# Shaping a minibinder for a DUF433 protein

How can a small helical binder satisfy a surface that mixes positive charge with oily patches? The target, a DUF433 domain-containing protein from Planctomycetota, presents arginine-rich loops beside helices bearing tryptophan, valine and methionine. Covering nonpolar groups is generally favorable, but burying a charge without a partner is costly.

Target sequence: MGSTLSKHIKRSAEICGGKPCLVGTRIRVWDIHVWHDLNGRTPQEIVVSFPQLSVADVHAALAYCHDHREDLEEQNRQAEQRVQAMSLE

Starting binder, 86 residues: SLKDMLRKQLSILEEFEKKHPKAKKDVKAVKKAIEKVINSKEDSISEEDADLIEDAYMNLEQKQKVNDASLIGKFMQALAVILKNQ

The predicted pose of the binder on its target:
């Protein structure tokens, strides 16, 4: 049984600021978490919206997010601070 | 072109803001990130600026619980193609 997560998810310093993304896309694991866990979209609804993804990609991203929650939340906190600063300018 | 696509996206965001006035602050952040690229002298976009636009969009979607995949999906797909080809 190979590593399903490494098949689906990649980190590269040159893409998405080094954040974990679904292979072949700029769709980040965090994006899937927001759409599914926070906003209530099913994996099927996500795939309809992003046809380059498979349902397997979505499940892999959710599992990765579970296993790396603290790191991903810290990345989001930093991104949120940067975005919030722009809205005050 | 890149800047034409970005200007079209600004128009889409302005229509979204009219329908969702509570989102004004979060839409402003997205517009500013996009305007930064439009106002540059370059006819290209850096990975850092693309990341900023994506972060601003996801902040908007997270805070406003937008269930409209067309707001971000087609735009970010188009942006990814441009980044790959420039």
């Amino acid at each position: 049984m190979g590593s399903t997560l490494s098949k689906h998810i990649k980190r590269s310093a040159e893409i998405c600021g080094g954040k974990p993304c679904l292979v072949g896309t700029r769709i980040r694991v965090w994006d899937i978490h927001v759409w599914h866990d926070l906003n209530g979209r099913t994996p099927q609804e996500i795939v309809v919206s992003f046809p380059q993804l498979s349902v397997a990609d979505v499940h892999a991203a959710l599992a990765y997010c579970h296993d790396h929650r603290e790191d991903l939340e810290e990345q989001n906190r930093q991104a949120e601070q940067r975005v919030q600063a722009m809205s005050l300018e | 072109s890149l800047k034409d696509m970005l200007r079209k996206q600004l128009s889409i965001l302005e229509e979204f803001e009219k329908k969702h006035p509570k989102a004004k602050k979060d839409v402003k952040a997205v517009k500013k990130a996009i305007e930064k690229v439009i106002n540059s002298k370059e006819d290209s976009i850096s990975e850092e600026d693309a990341d900023l636009i994506e972060d601003a969009y996801m902040n908007l979607e997270q805070k406003q619980k937008v269930n409209d995949a067309s707001l971000i999906g087609k735009f970010m797909q188009a942006l990814a193609v441009i980044l790959k080809n420039q």

All structures here are computed, and each effect is judged from the predicted interface, with no laboratory measurement. Each step makes several substitutions in the parent, the best binder so far, and they are kept only if the design improves. Substitutions always refer to the binder, and target residues are marked as such.

## Step 1: L52I + E54R + A80V

Predicted affinity falls. Binder E54 forms a salt bridge with target R28, whereas R54 puts positive charge beside that arginine. The bridge from binder D51 to target R26 also disappears. Repulsion is a plausible cause, since I52 and V80 keep their predecessors' partners.

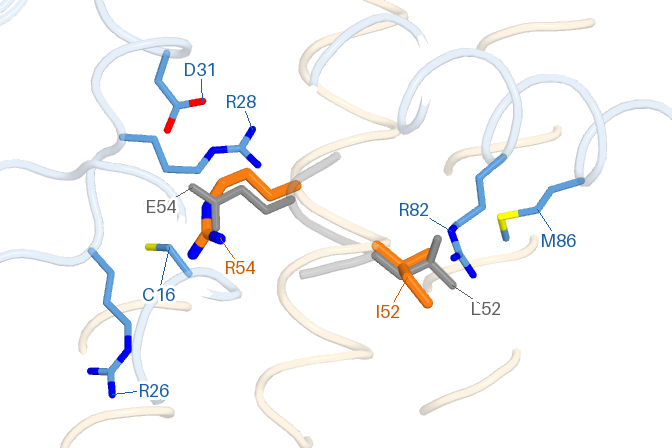
E54R and L52I near target R26, R28 and M86, with old side chains gray, new ones orange and target residues blue. These views use one predicted model apiece and draw its polar contacts as dashes; the text counts only contacts that most of the models share.

## Step 2: A50M + Q64H + F75Y + M76S

The modelled interface improves, and this design becomes the parent. In the binder's third helix, A50 only grazes target R26, while the longer M50 lies against it. An arginine's hydrocarbon stem can make a good partner for methionine. The other substituted positions make no steady target contact, so M50 is the likeliest contributor, though it is not tested alone.

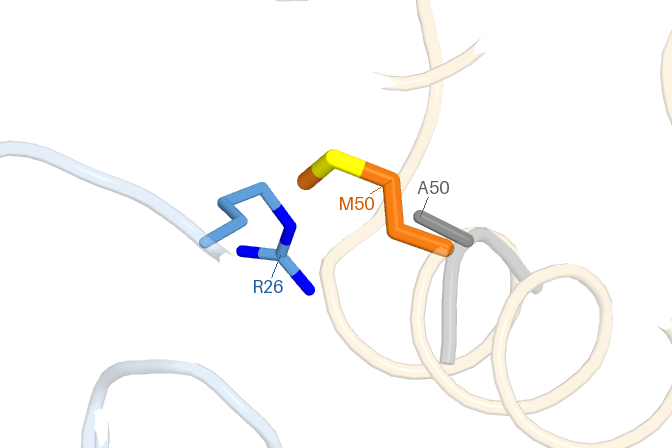
A50M beside target R26.

## Step 3: K32P + E54Q + Q62W

Predicted affinity falls sharply. P32 loses the lysine's hydrogen bond to the backbone of target M86, and proline may also strain the binder's second helix. Q54 replaces a salt bridge to target R26 with hydrogen bonds. W62 reaches target L38 but gives up the glutamine's hydrogen bonds to target W30 and E80. Any of these could matter.

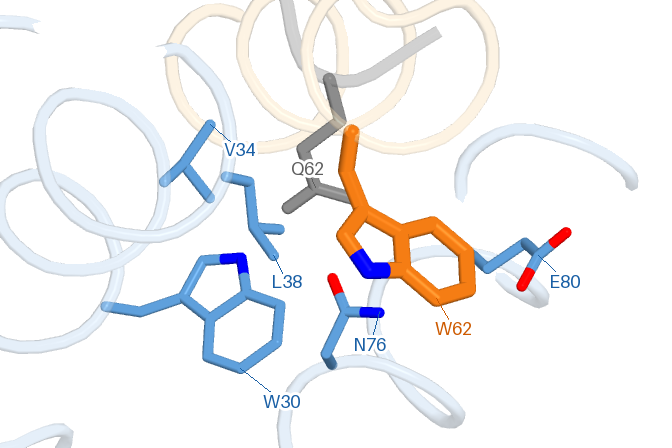
Q62W among target W30, V34, L38 and E80.

## Step 4: M58Y + E61A + I72M

The modelled interface deteriorates badly. Binder M58 nestles among target W30, D31, V34 and W35, but Y58 leaves V34 and W35 and meets R28, suggesting that a rigid ring fits poorly. A61 cannot keep the glutamate's hydrogen bond to target W35. M72 adds contact with target F50, without rescuing the design.

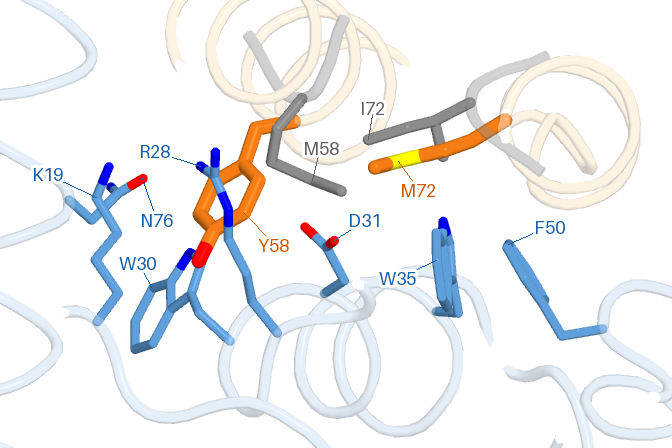
M58Y and I72M with target R28, W30, W35 and F50.

## Step 5: L52M + I82A + L83K

Predicted affinity rises, giving a new parent. Binder L52 touches target M86, while the flexible M52 spreads across R82, V83 and M86 of the same target helix. Binder positions 82 and 83 make no steady contact before or after. The broader coverage may help, but its share of the gain is unknown.

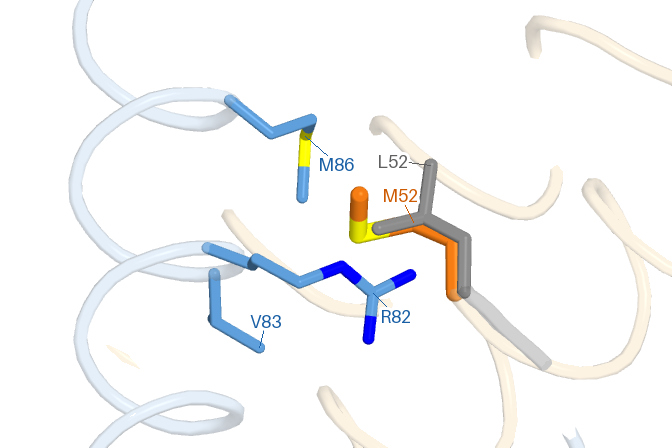
L52M against target R82, V83 and M86.

## Step 6: E61D + K65R + G73W

Here the modelled interface deteriorates. D61 still hydrogen-bonds to target W35 and adds a bond to N39, R65 stays peripheral, and W73 gains contact with target S49 and F50. Binder M58, however, shifts from target W35 toward W30. The contacts do not clearly explain the decline.

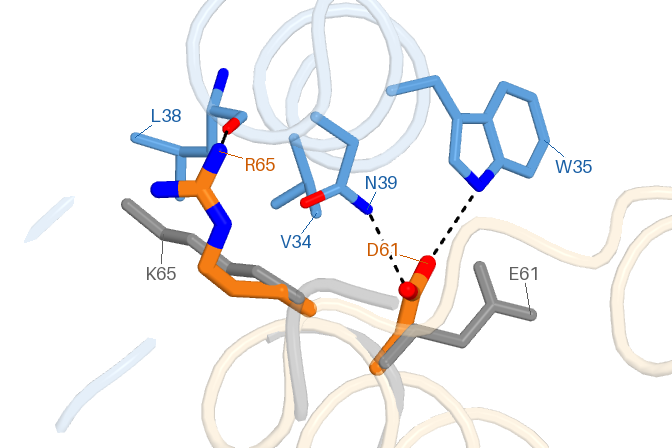
E61D and K65R near target W35, L38 and N39.

## Step 7: E47I + D51H + L79V

A large fall in predicted affinity follows. Binder E47 and D51 both form salt bridges with target R26, and neither replacement does. H51 stays near target C16 and G17 but loses the hydrogen bond to the G17 backbone. V79, like the leucine, only brushes target R26. Removing that arginine's acidic partners is the probable cost.

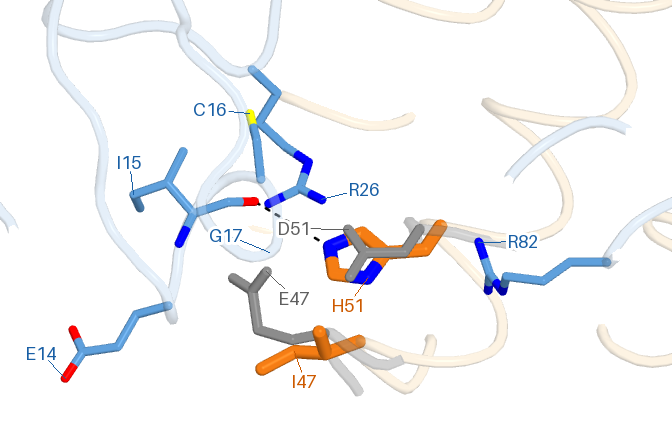
D51H and E47I around target E14, C16, G17 and R26.

## Step 8: A29P + E35K + M50A + S70A

Predicted affinity falls. Returning to A50 nearly abolishes that position's contact with target R26, consistent with methionine being useful. P29 gains contact with target V83 but may distort its own helix. K35 and A70 have no steady target partner.

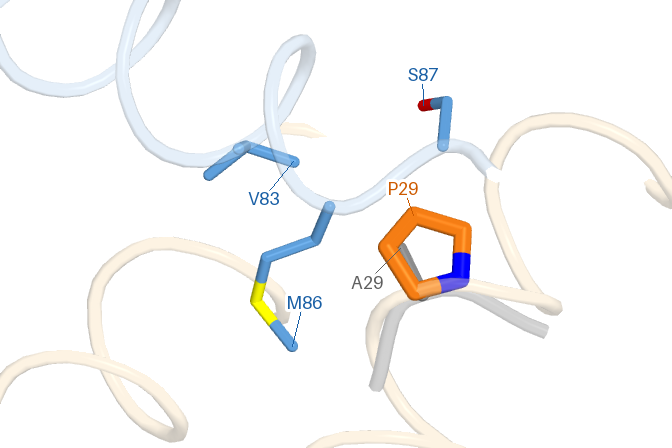
A29P near target V83, M86 and S87.

## Step 9: M52G + D55Y + A56W

The modelled interface deteriorates severely. Binder D55 forms salt bridges with target K19, R28 and R82. Y55 abandons them all and rests against target E80 and V83. G52 has no side chain to cover the target helix, and W56 puts a large ring where alanine met target V83. Charge pairing and shape probably both suffer.

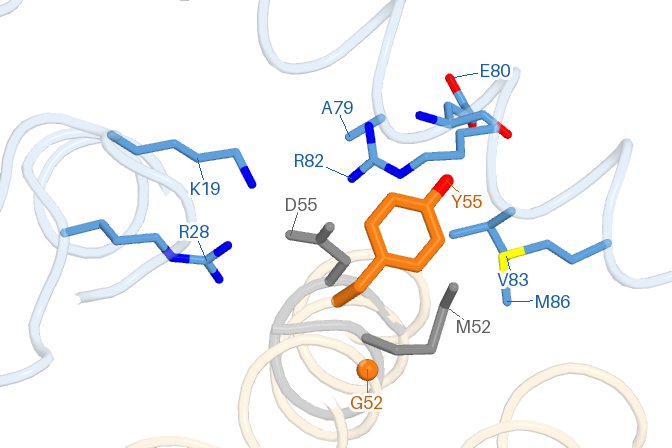
D55Y and M52G with target K19, R28, R82, V83 and M86.

## Step 10: Q9F + A78Y + A80E

The modelled interface improves, and these substitutions enter the parent. F9 and Y78 make no steady target contact, and binder E80 only skims target P51 and Q52. Elsewhere, binder A33, Q62 and K65 gain contact with target M86, L38 and N39 respectively, while other contacts vanish. The binder may sit differently, but no direct interaction explains the gain.

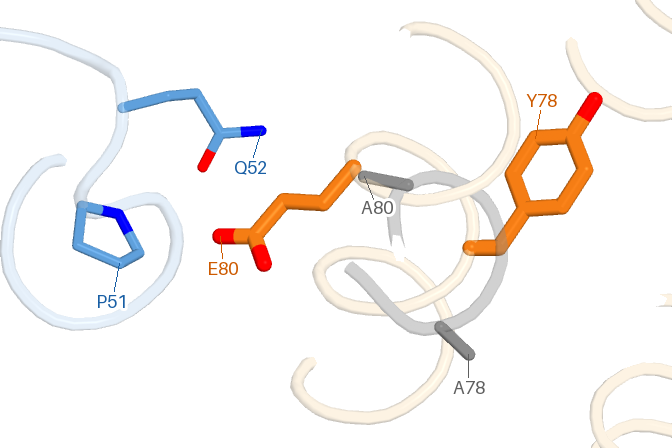
A80E and A78Y shown with target P51 and Q52.

## Step 11: E54S + M58L + K65L

Predicted affinity holds about level, so the parent stays. S54 loses the salt bridge to target R26, although its backbone hydrogen-bonds to target R28. L58 keeps target D31 and V34 while exchanging W35 for W30, and L65 still touches target N39. An acid at binder position 54 therefore seems dispensable in this combination.

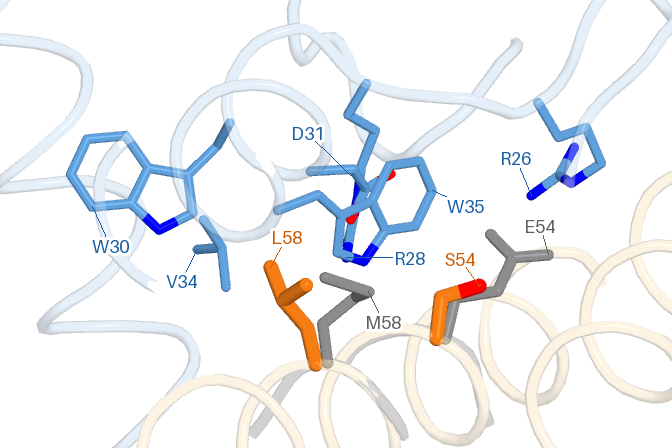
M58L and E54S near target R26, R28, W30 and V34.

## Step 12: M52L + M58I + K83D

The modelled interface is essentially unchanged. I58 keeps the methionine's partners, target D31, V34 and W35. L52 retains target M86 but not R82. In this parent, binder K83 lies along target G24, T25 and R26, and D83 loses those contacts. Neither M52 nor K83 looks essential, a warning against crediting either for step 5.

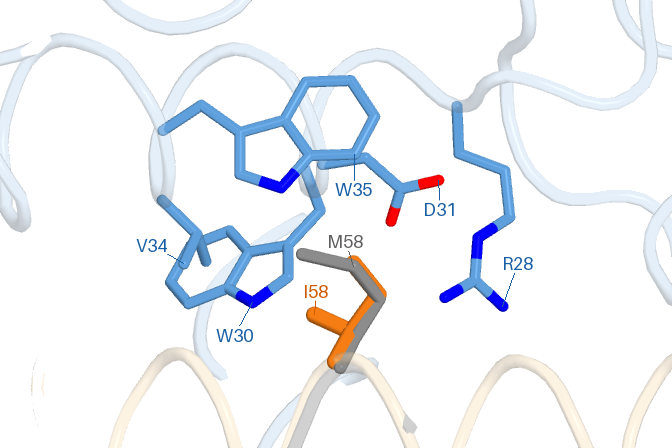
M58I among target D31, V34 and W35.

## Step 13: F9Q + M50A + S76M

Undoing these earlier substitutions makes predicted affinity fall steeply. A50 again loses most contact with target R26. Binder S76 now hydrogen-bonds to the backbone of target S49, a bond M76 loses while still touching target F50. Binder L79 also leaves target F50. Both M50 and S76 may matter, and an indirect role for F9 remains possible.

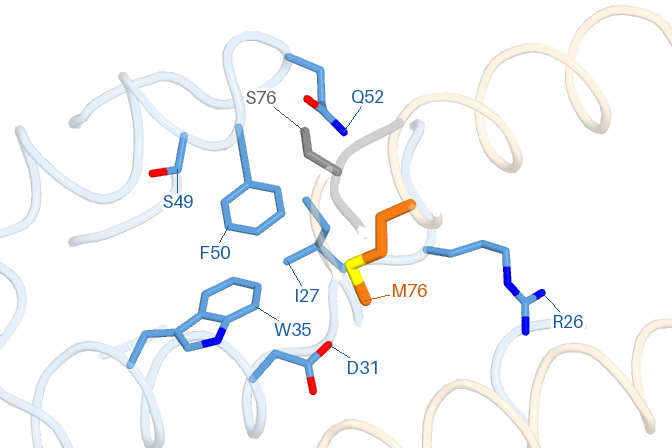
S76M beside target S49 and F50.

## Step 14: A33L + E54I + A56K

The modelled interface deteriorates greatly. Binder A33 and A56 sit against target M86 and V83 respectively, yet their larger replacements make no steady contact. Binder M52 also loses target R82 and M86, as though extra bulk pushes the helices apart. I54 loses the salt bridge to target R26, but step 11 suggests that this loss is tolerable.

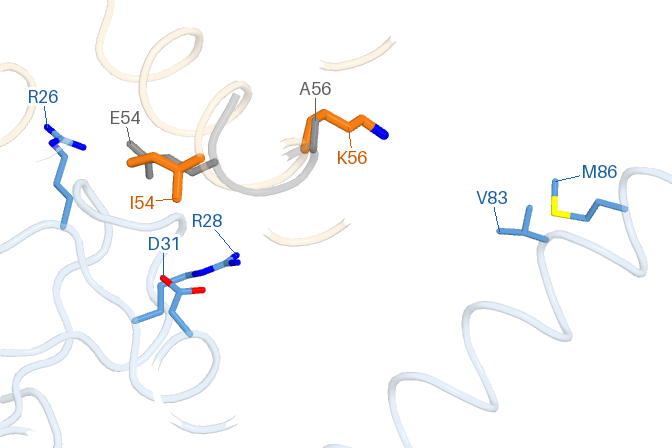
E54I and A56K with target R26, R28, V83 and M86.

## Step 15: M52L + V66E + I72L + L79M

Predicted affinity scarcely moves. L72 adds target W35 and S49 to the isoleucine's partners, R41 and F50. Meanwhile, M79 loses target F50, L52 loses target R82, and E66 drops the backbone hydrogen bond to target R41. These gains and losses may offset one another.

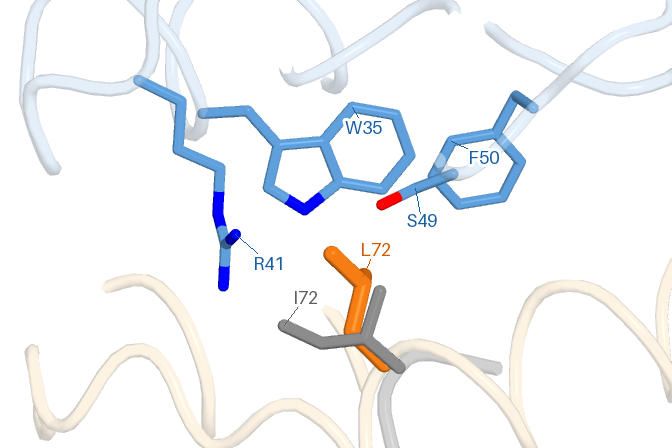
I72L among target W35, R41, S49 and F50.

## Step 16: M50F + D51N + A56K + K65R

Predicted affinity falls a long way. N51 resembles aspartate in size but lacks its charge, and it loses the salt bridge to target R26 along with the contacts to C16 and G17. K56 touches target V83, but binder contacts with neighboring R82 and M86 are lost. F50 and R65 on the binder keep their partners. Lost charge and crowding are both reasonable explanations.

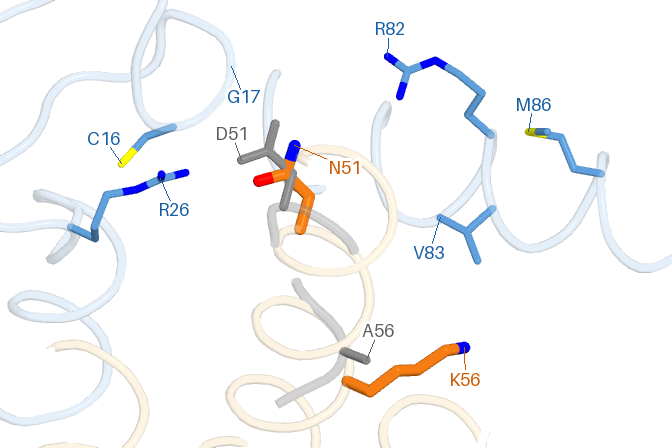
D51N and A56K near target C16, G17, R26 and V83.

## The final design

The best design comes from step 10 and carries the substitutions of steps 2, 5 and 10. Its modelled interface is confidently predicted and far better than the starting one.

Final binder: SLKDMLRKFLSILEEFEKKHPKAKKDVKAVKKAIEKVINSKEDSISEEDMDMIEDAYMNLEQKHKVNDASLIGKYSQYLEVAKKNQ

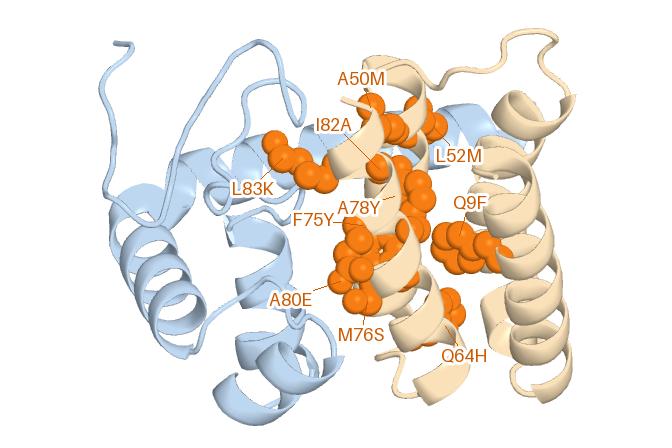
The final complex, with the target pale blue, the binder pale orange and side chains that differ from the start as orange spheres.

## What this target wants

Because substitutions always come in groups, these preferences are inferences. The predictions favor an acidic face on the binder's third helix, with E47 and D51 pairing with target R26, and D55 with target K19, R28 and R82. Binder position 54 tolerates serine as well as glutamate.

Around these charges, they favor closely fitting nonpolar side chains: binder M50 along target R26, methionine or leucine at 52 against target M86, and methionine, leucine or isoleucine at 58 beside target V34. Alanines at binder 33 and 56 appear to let the target helix approach closely.

The favored design also uses binder K32, E61 and Q62 for hydrogen bonds to the target's helices. Isoleucine or leucine at binder 72 covers target F50, and binder S76 bonds to the adjacent target backbone.

The predictions argue against removing the acids at binder 47, 51 and 55, placing arginine at 54, enlarging 33 or 56, shrinking 50 to alanine, putting tyrosine at 58, or adding proline to the second helix.